Changing a nanobody against the P/Homo B domain of neuroendocrine convertase 1

A loop asparagine, touched by all three binding loops (CDRs) of the starting nanobody, marks this site on the P/Homo B domain of mouse neuroendocrine convertase 1. Every structure here is predicted and every outcome is inferred from those predictions; nothing is measured.

Target sequence: NVPEKKECVVKDNNFEPRALKANGEVIVEIPTRACEGQENAIKSLEHVQFEATIEYSRRGDLHVTLTSAVGTSTVLLAERERDTSPNGFKNWDFMSVHTWGENPVGTWTLKITDMSGRMQNEGRIVNWKLILHGTSSQ

Starting nanobody: ELQLVESGGGLVQAGGSLTVSCAASGFTSDMPNMHWSRQAPGKERELVATIFPSGWIFYADTVKGRFTISRDNAKNTLYLQMNSLKPEDTAMYYCARPGAQDDDDLYWGQGTQVTVSG

Folding the sequences together gives this model.
């Protein structure tokens, strides 16, 4: 017998887009009870997805880090010098297995930076959701 | 099928104004983010302006304050109003959008020539 795998979606229906600027930093705090009290409660993680819509002048200049409720940090997106695209990311799925076995309850932190030195860069994070995949069993 | 057709280019005196247009067809949903780029002879192509579905707009510093990007969703048309034109604005102007397989590709039109004399 293997535990049934479940999925808990964490989102903020009232999230207001946040500005991103060159040499700037945006921190989004994401509190969650990981669907506690529901059939899809997550107590032990297998992996997480972070889905985001980001508008940016040159998306390869962005660095994105997700820190779990227990302090495990994952780089979801590193700078990509050759990616000069002005297209941004639309409902883009980032994935991490670095949090395997953790209890997800608590506050997660998303950090987005642009340290490229291109002072003309600007944009915003428009929306996001955090998708917790795991099991309810301990 | 996606098609992008630029028009409205021409010869204009320095200090003058010109509007170029891009007719877009083949979309199955709301217009995606749209871009204007330009390429002068012997130079690399440079991004001029971007407009996102949300209405957010980015301008290159070289045109900020002089150029205005806009679009008419009812007509599926993208515009670039260019004011206070300088000889260095002389270039082939292209409209572009993301390719069908989201994000890494740009689909380009054929371009329209803008020549600024003076």
């Amino acid at each position: 017998n293997v535990p049934e795998k479940k999925e808990c979606v964490v989102k903020d229906n009232n999230f207001e887009p946040r500005a991103l600027k060159a040499n700037g930093e945006v921190i989004v705090e994401i509190p969650t009870r990981a669907c506690e009290g529901q059939e899809n409660a997550i107590k032990s993680l297998e992996h997480v997805q972070f889905e985001a819509t980001i508008e940016y002048s040159r998306r390869g200049d962005l660095h994105v880090t997700l820190t779990s409720a227990v302090g495990t940090s994952t780089v979801l997106l590193a700078e990509r010098e050759r990616d000069t695209s002005p297209n941004g990311f639309k409902n883009w799925d980032f994935m991490s297995v670095h949090t395997w076995g953790e209890n997800p309850v608590g506050t997660w932190t998303l950090k987005i930076t642009d340290m490229s030195g291109r002072m003309q860069n600007e944009g915003r994070i428009v929306n996001w959701k955090l998708i917790l995949h795991g099991t309810s069993s301990q | 099928e996606l098609q992008l057709v630029e028009s409205g280019g021409g010869l204009v005196q320095a200090g003058g104004s010109l509007t170029v247009s891009c007719a877009a067809s083949g979309f199955t949903s709301d217009m995606p983010n749209m871009h204007w780029s330009r390429q002068a002879p012997g130079k690399e192509r440079e991004l001029v302006a971007t407009i996102f579905p949300s209405g957010w707009i980015f301008y290159a510093d070289t045109v900020k304050g002089r150029f205005t990007i806009s679009r008419d969703n009812a007509k599926n048309t993208l515009y670039l109003q260019m004011n206070s034109l300088k000889p260095e604005d002389t270039a082939m102007y292209y409209c572009a959008r993301p390719g069908a397989q989201d994000d890494d590709d740009l689909y380009w039109g054929q371009g329209t020539q803008v020549t600024v004399s003076g």

Numbering runs sequentially along each chain and follows no antibody scheme. All changes are in the binder, and each mutant is compared with the working design, the best one so far.

1. Q: Phe52 in CDR2 rests against target Glu55 and Asn87. Is Phe52→Asp predicted to be harmful or helpful? A: Very harmful, apparently, and Phe52 stays. The binder no longer settles into a reliable pose. Aspartate probably costs the ring's packing while setting a negative charge beside target Glu55.

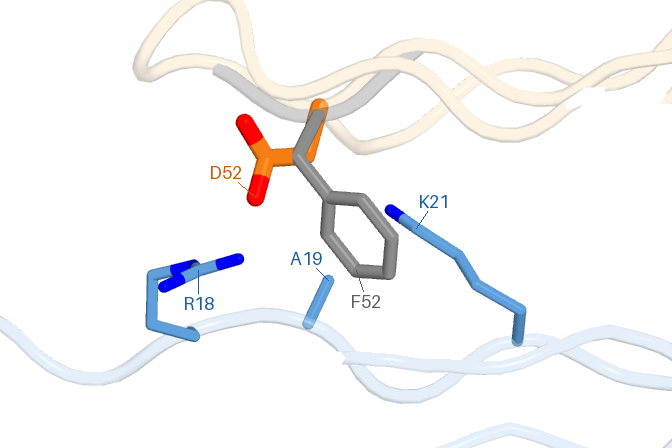
Phe52→Asp with target Arg18, Ala19 and Lys21, the previous binder overlaid on the new pose; old side chains are gray, new ones orange and target residues blue. Each close-up shows one of several predicted models, with close polar atoms joined by dashes; the discussion ignores those that don't recur across predictions.

2. Q: Binder Asn33 hydrogen-bonds to target Asn87, Phe52 lies against target Glu55 and Asn87, and Ser54 hydrogen-bonds to target Glu55 and Arg124. In the computational model, does Asn33→Ile/Phe52→Tyr/Ser54→Thr tighten or loosen the complex? A: It tightens the complex, and all three changes enter the working design. Tyr52 keeps the ring contacts and adds hydrogen bonds to the backbone of target Tyr56, Pro86 and Gly88. Thr54 retains serine's bonds and also presses on target Glu55. Ile33 leans on target Asn87, while binder Asp103 stops packing against target Arg59. The tyrosine hydroxyl is a plausible contributor, but its effect cannot be separated from the other changes.

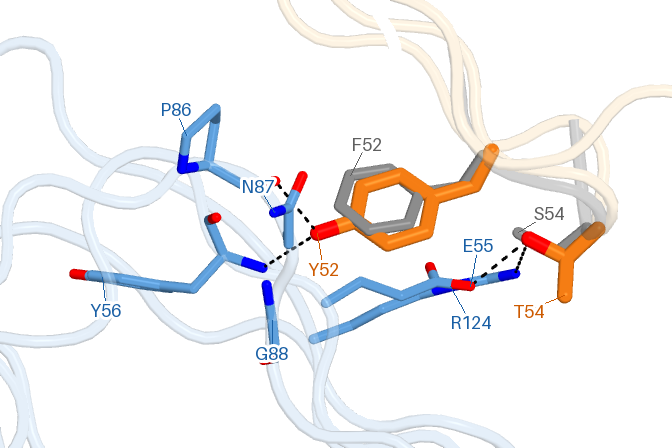
Phe52→Tyr/Ser54→Thr with target Glu55, Tyr56, Pro86, Asn87, Gly88 and Arg124.

3. Q: Binder Tyr52 makes those ring contacts and backbone bonds. In CDR3, Pro98 touches target Asn87, to which the backbone of Asp103 also hydrogen-bonds. True or false: Tyr52→Asn/Pro98→Val/Asp103→Met weakens predicted binding. A: True, it becomes far weaker, and the mutant is dropped. No dependable pose emerges. Asparagine is probably too short to replace tyrosine, though either CDR3 change could also hurt.

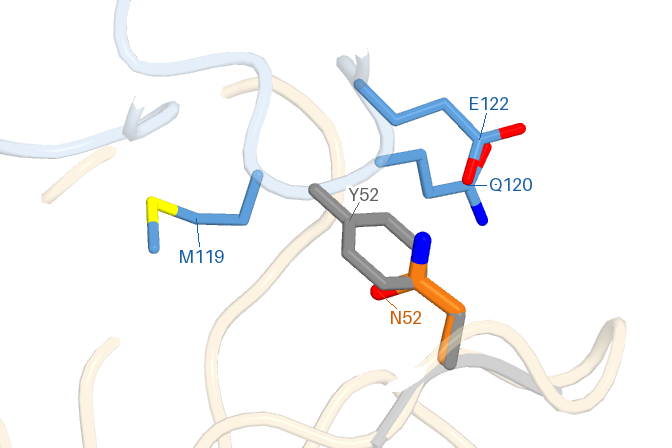
Tyr52→Asn with target Met119, Gln120 and Glu122, the previous binder overlaid on the new pose.

4. Q: In CDR2, Trp56 covers target Glu55, Glu122, Gly123 and Arg124, and Phe58 meets target Ser57 and Glu122. Asp104 in CDR3 forms a salt bridge with target Arg59 but lies near target Asp83. Does Trp56→Phe/Phe58→Ile/Asp104→Ser tighten or loosen the modelled complex? A: It tightens it, and this becomes the working design. Phe56 keeps tryptophan's partners except target Glu122, Ile58 keeps those of the old ring, and Ser104 only grazes the target. The backbone of binder Asp105 gains a hydrogen bond to target Asn87, while Tyr52 loses its contacts with target Asn87 and Gly88. Relief of repulsion from target Asp83 may outweigh the lost salt bridge, or the smaller CDR2 side chains may fit better.

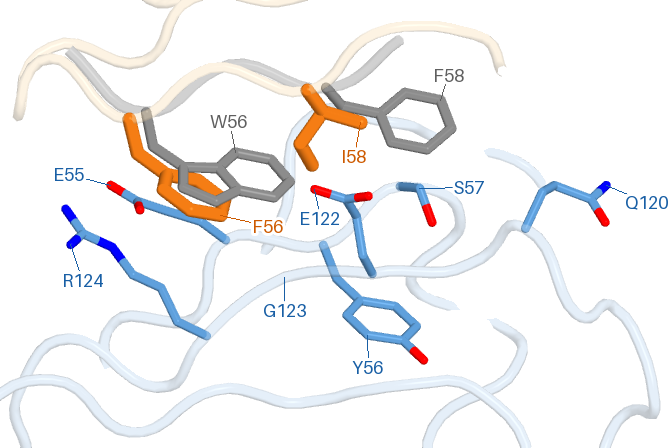
Trp56→Phe/Phe58→Ile with target Glu55, Ser57, Glu122, Gly123 and Arg124.

5. Q: Binder Tyr52 touches target Glu55 and bonds to the backbone of target Tyr56 and Pro86. Thr54 bonds to target Glu55 and Arg124, and Ser104 brushes target Arg59, Asp83, Ser85 and Asn87. Is Tyr52→Asn/Thr54→Tyr/Ser104→Tyr harmful or helpful to predicted binding? A: Severely harmful, apparently, so the working design stands. The binder cannot be placed with confidence. Losing Tyr52 is again a suspect, and the new rings may crowd places that held small side chains.

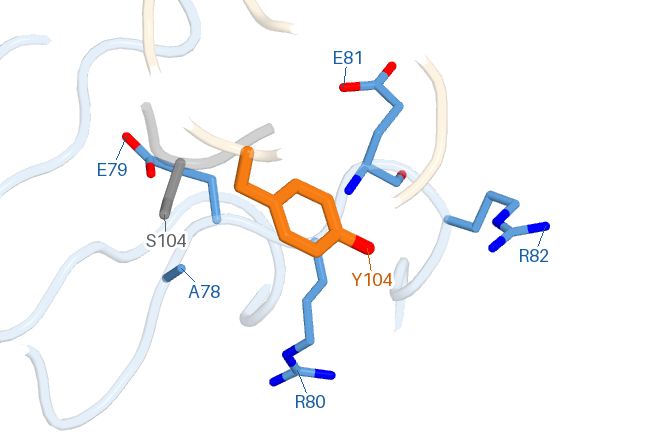
Ser104→Tyr with target Ala78 through Arg82, the previous binder overlaid on the new pose.

6. Q: Binder Ile58 sits against target Ser57 and Glu122, Pro98 meets target Asn87, and Ser104 makes only glancing contact. True or false: Ile58→Arg/Pro98→Arg/Ser104→Tyr gives a weaker binder in the model. A: True, predicted binding is much weaker, and none of the changes is kept. The pose is uncertain even with Tyr52 intact. The bulkier side chains may not fit, but no single one can be blamed.

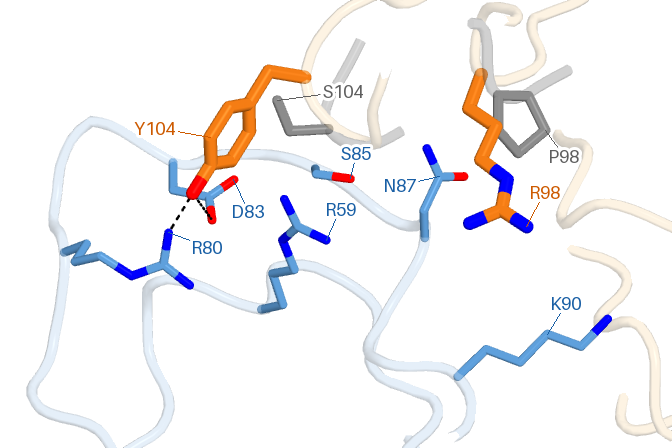
Pro98→Arg/Ser104→Tyr with target Arg59, Arg80, Asp83, Ser85, Asn87 and Lys90.

7. Q: Met31 in CDR1 has no lasting contact with the target. Is Met31→Lys expected to be harmful or helpful? A: Neither, apparently, and Met31 stays. Lysine finds no steady partner either, which likely explains the tolerance. The backbone bond from binder Asp105 to target Asn87 disappears at no evident cost.

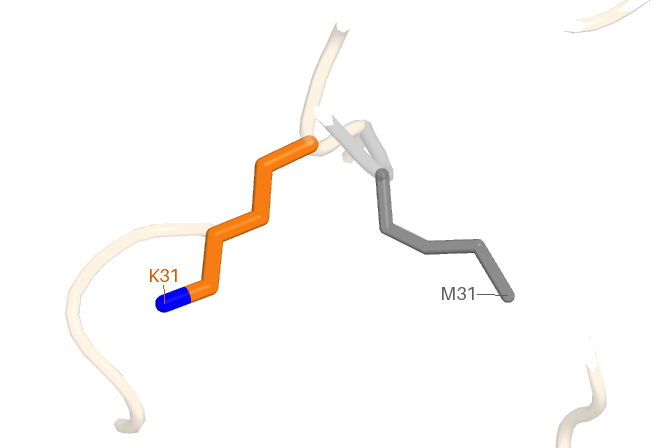
Met31→Lys, with no target residue near enough to draw.

8. Q: Binder Tyr52 engages target Glu55, Tyr56 and Pro86. Asp103 pairs with target Arg59 and bonds through its backbone to target Asn87, while Ser104 skims the surface. Does Tyr52→Lys/Asp103→Gln/Ser104→Asn tighten or loosen the computed complex? A: It loosens it greatly, and the working design is unchanged. There is no trustworthy pose to inspect. Lysine might seem to suit target Glu55, but it probably cannot reproduce tyrosine's flat ring and well-placed hydroxyl. The CDR3 changes may add to the loss.

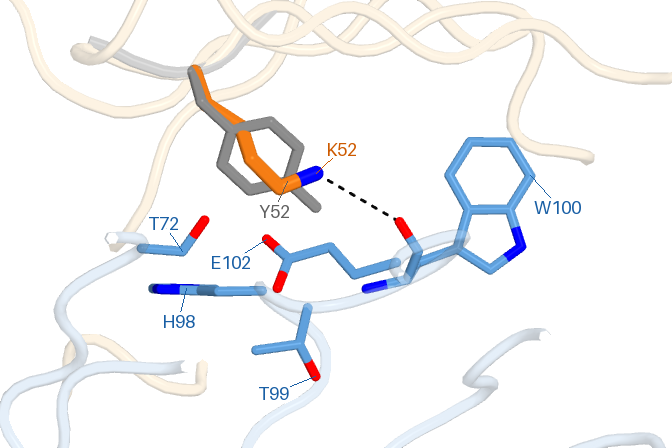
Tyr52→Lys with target Thr72, His98, Trp100 and Glu102, the previous binder overlaid on the new pose.

9. Q: Pro32 in CDR1 makes no consistent target contact. True or false: Pro32→Thr weakens predicted binding. A: False; it barely shifts, and Pro32 is retained. Thr32 also stays out of steady contact, probably the reason it matters little. Elsewhere, binder Asp61 gains packing and a hydrogen bond with target Gln120, while binder Asp105 loses its bond to target Asn87.

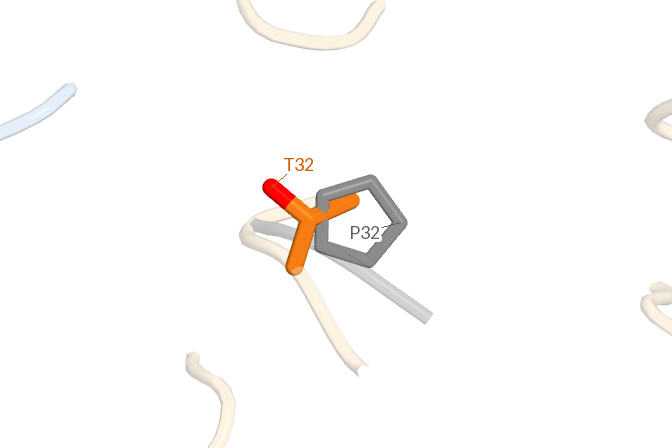
Pro32→Thr, with no target residue within drawing range.

10. Q: Ile33 in CDR1 rests on target Asn87. Is Ile33→Pro harmful or helpful in the prediction? A: Helpful, apparently, and Pro33 joins the working design. Proline rests on the same residue, so the contacts do not explain the gain. Its ring restricts the backbone and may hold CDR1 in a suitable shape.

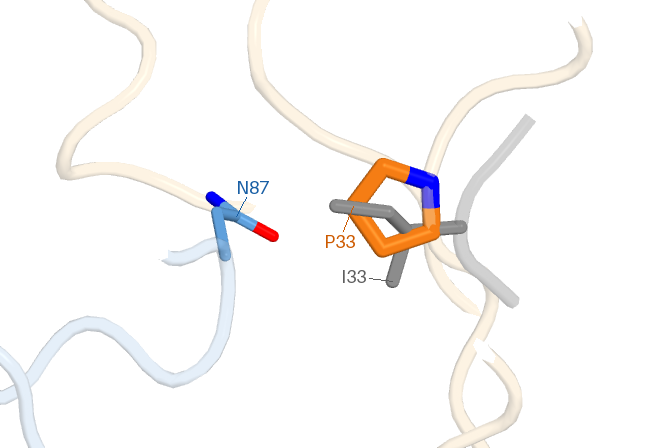
Ile33→Pro with target Asn87.

11. Q: In CDR3, Pro98 touches target Asn87 and Leu106 touches target Pro86. Asp103 pairs with target Arg59 and makes backbone hydrogen bonds to target Ser85 and Asn87. In the model, does Pro98→Ser/Asp103→Tyr/Leu106→Ser tighten or loosen the complex? A: It loosens it, and the mutant is set aside. Ser98 still meets target Asn87, but Ser106 has no stable partner. Tyr103 loses the salt bridge, makes backbone bonds to target Arg59 and Asn87, and lies against target Asn87, Phe89 and Lys90. Binder Thr50 and Tyr52 gain packing on that loop, yet binder His35 and Asp105 lose their hydrogen bonds to target Asn87. The added packing seemingly fails to repay the lost contacts and proline's rigidity.

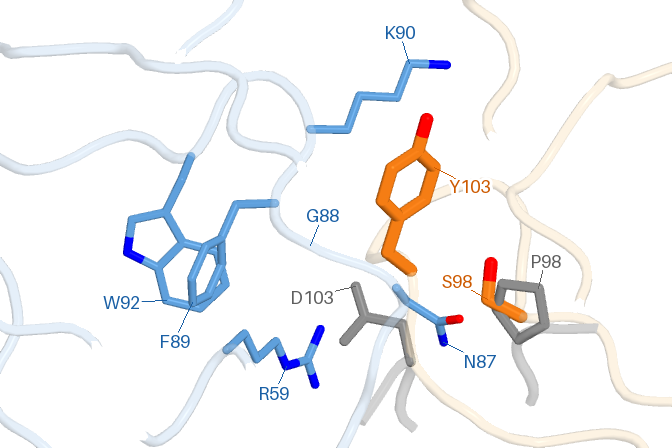
Pro98→Ser/Asp103→Tyr with target Arg59, Asn87, Phe89, Lys90 and Trp92.

12. Q: His35 in CDR1 touches target Pro86 and hydrogen-bonds to target Asn87. Binder Tyr52 meets target Glu55, Tyr56 and Pro86, and Ser104 lies lightly by target Arg59 and Asp83. True or false: His35→Met/Tyr52→Arg/Ser104→Arg weakens computed binding. A: True, by a wide margin, and the working design stands. No convincing pose is found. Removing the hydrogen-bonding rings of both His35 and Tyr52 is a likely cause, and Arg104 might also repel target Arg59.

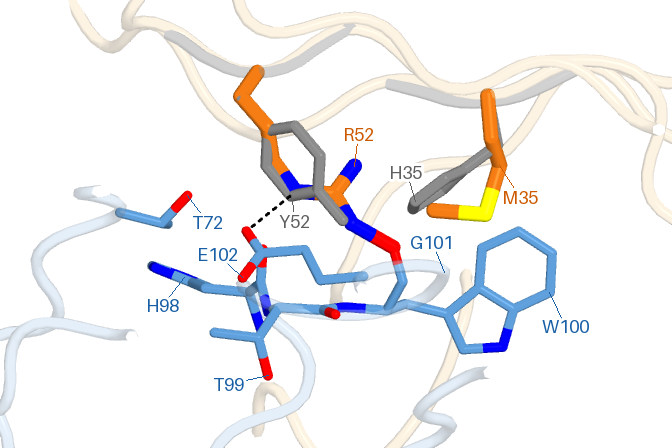
His35→Met/Tyr52→Arg with target Thr72 and His98 through Glu102, the previous binder overlaid on the new pose.

13. Q: Binder Phe56 covers target Glu55, Gly123 and Arg124, Asp103 engages target Arg59, Ser85 and Asn87, and Leu106 meets target Pro86. Is Phe56→Glu/Asp103→Asn/Leu106→Glu predicted to be harmful or helpful? A: Very harmful, apparently, and the changes are discarded. The placement is too uncertain to assign contacts. Replacing two hydrophobic side chains with acids probably costs packing, and Glu56 would face the like charge of target Glu55.

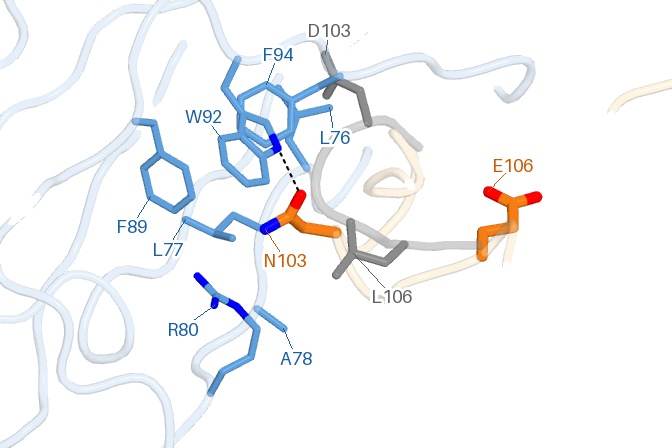
Asp103→Asn/Leu106→Glu with target Leu76, Arg80, Phe89, Trp92 and Phe94, the previous binder overlaid on the new pose.

14. Q: Binder Asp103 holds its salt bridge to target Arg59 and its backbone bonds, Ser104 hardly reaches the target, and Leu106 lies on target Pro86. Does Asp103→Tyr/Ser104→Lys/Leu106→Gln tighten or loosen the modelled complex? A: Neither; it is about the same, so the working design stays. Tyr103 makes a backbone bond to target Arg59 and rests on target Asn87 and Lys90, while Lys104 just brushes target Trp92. Target Asn87 gains a hydrogen bond from Gln106 and packing from binder His35, but loses its bond to binder Asp105. The salt bridge thus seems replaceable. Mutant 11 shares Tyr103, so its loss may stem from the serines at 98 and 106, or from lacking the compensation available here.

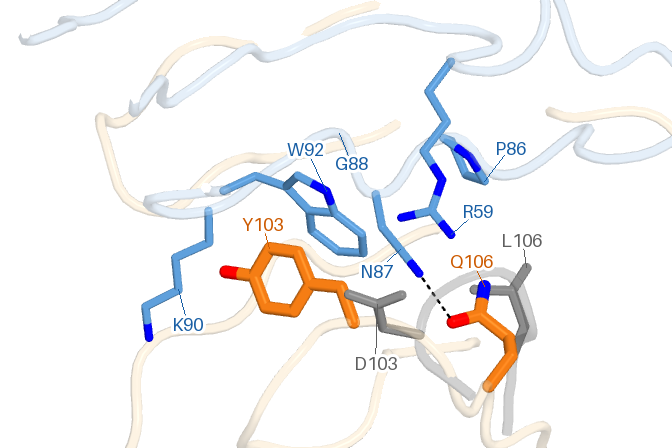
Asp103→Tyr/Leu106→Gln with target Arg59, Pro86, Asn87, Lys90 and Trp92.

The best design overall is mutant 10, which carries Asn33→Pro/Phe52→Tyr/Ser54→Thr/Trp56→Phe/Phe58→Ile/Asp104→Ser. It is predicted to bind far better than the starting nanobody, and its interface is modelled with confidence.

Final sequence: ELQLVESGGGLVQAGGSLTVSCAASGFTSDMPPMHWSRQAPGKERELVATIYPTGFIIYADTVKGRFTISRDNAKNTLYLQMNSLKPEDTAMYYCARPGAQDDSDLYWGQGTQVTVSG

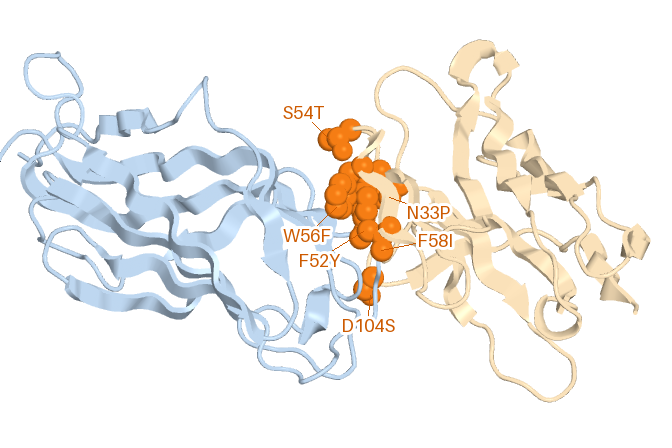
The whole final complex, with the target pale blue, the binder pale orange and the side chains that differ from the start as orange spheres.

The predictions favor a binder that surrounds the target's Pro86 and Asn87 loop. Binder His35, Leu47 and Leu106 lie against the proline, Pro33 and Pro98 against the asparagine, and His35 and the CDR3 backbone supply hydrogen bonds. Proline over isoleucine at 33 is the only gain traced to a single change.

Along the target's strands, from Glu55 to Ser57 and Glu122 to Arg124, they favor a CDR2 with tyrosine at 52 to reach the target backbone, a small hydroxyl side chain at 54, and hydrophobic side chains such as Phe56 and Ile58. Salt bridges join binder Lys64 to target Glu122 and binder Asp103 to target Arg59, though the latter can be traded for other contacts. Serine at 104 avoids placing an acid beside target Asp83, and binder positions 31 and 32 tolerate the changes tried.

The clearest thing to avoid is aspartate at binder position 52, and every other mutant lacking an aromatic ring there also fares far worse in the predictions. With less certainty, because the changes come in groups, they also disfavor acids at 56 and 106, arginines at 58 and 98, tyrosine at 104, and giving up His35 or Pro98.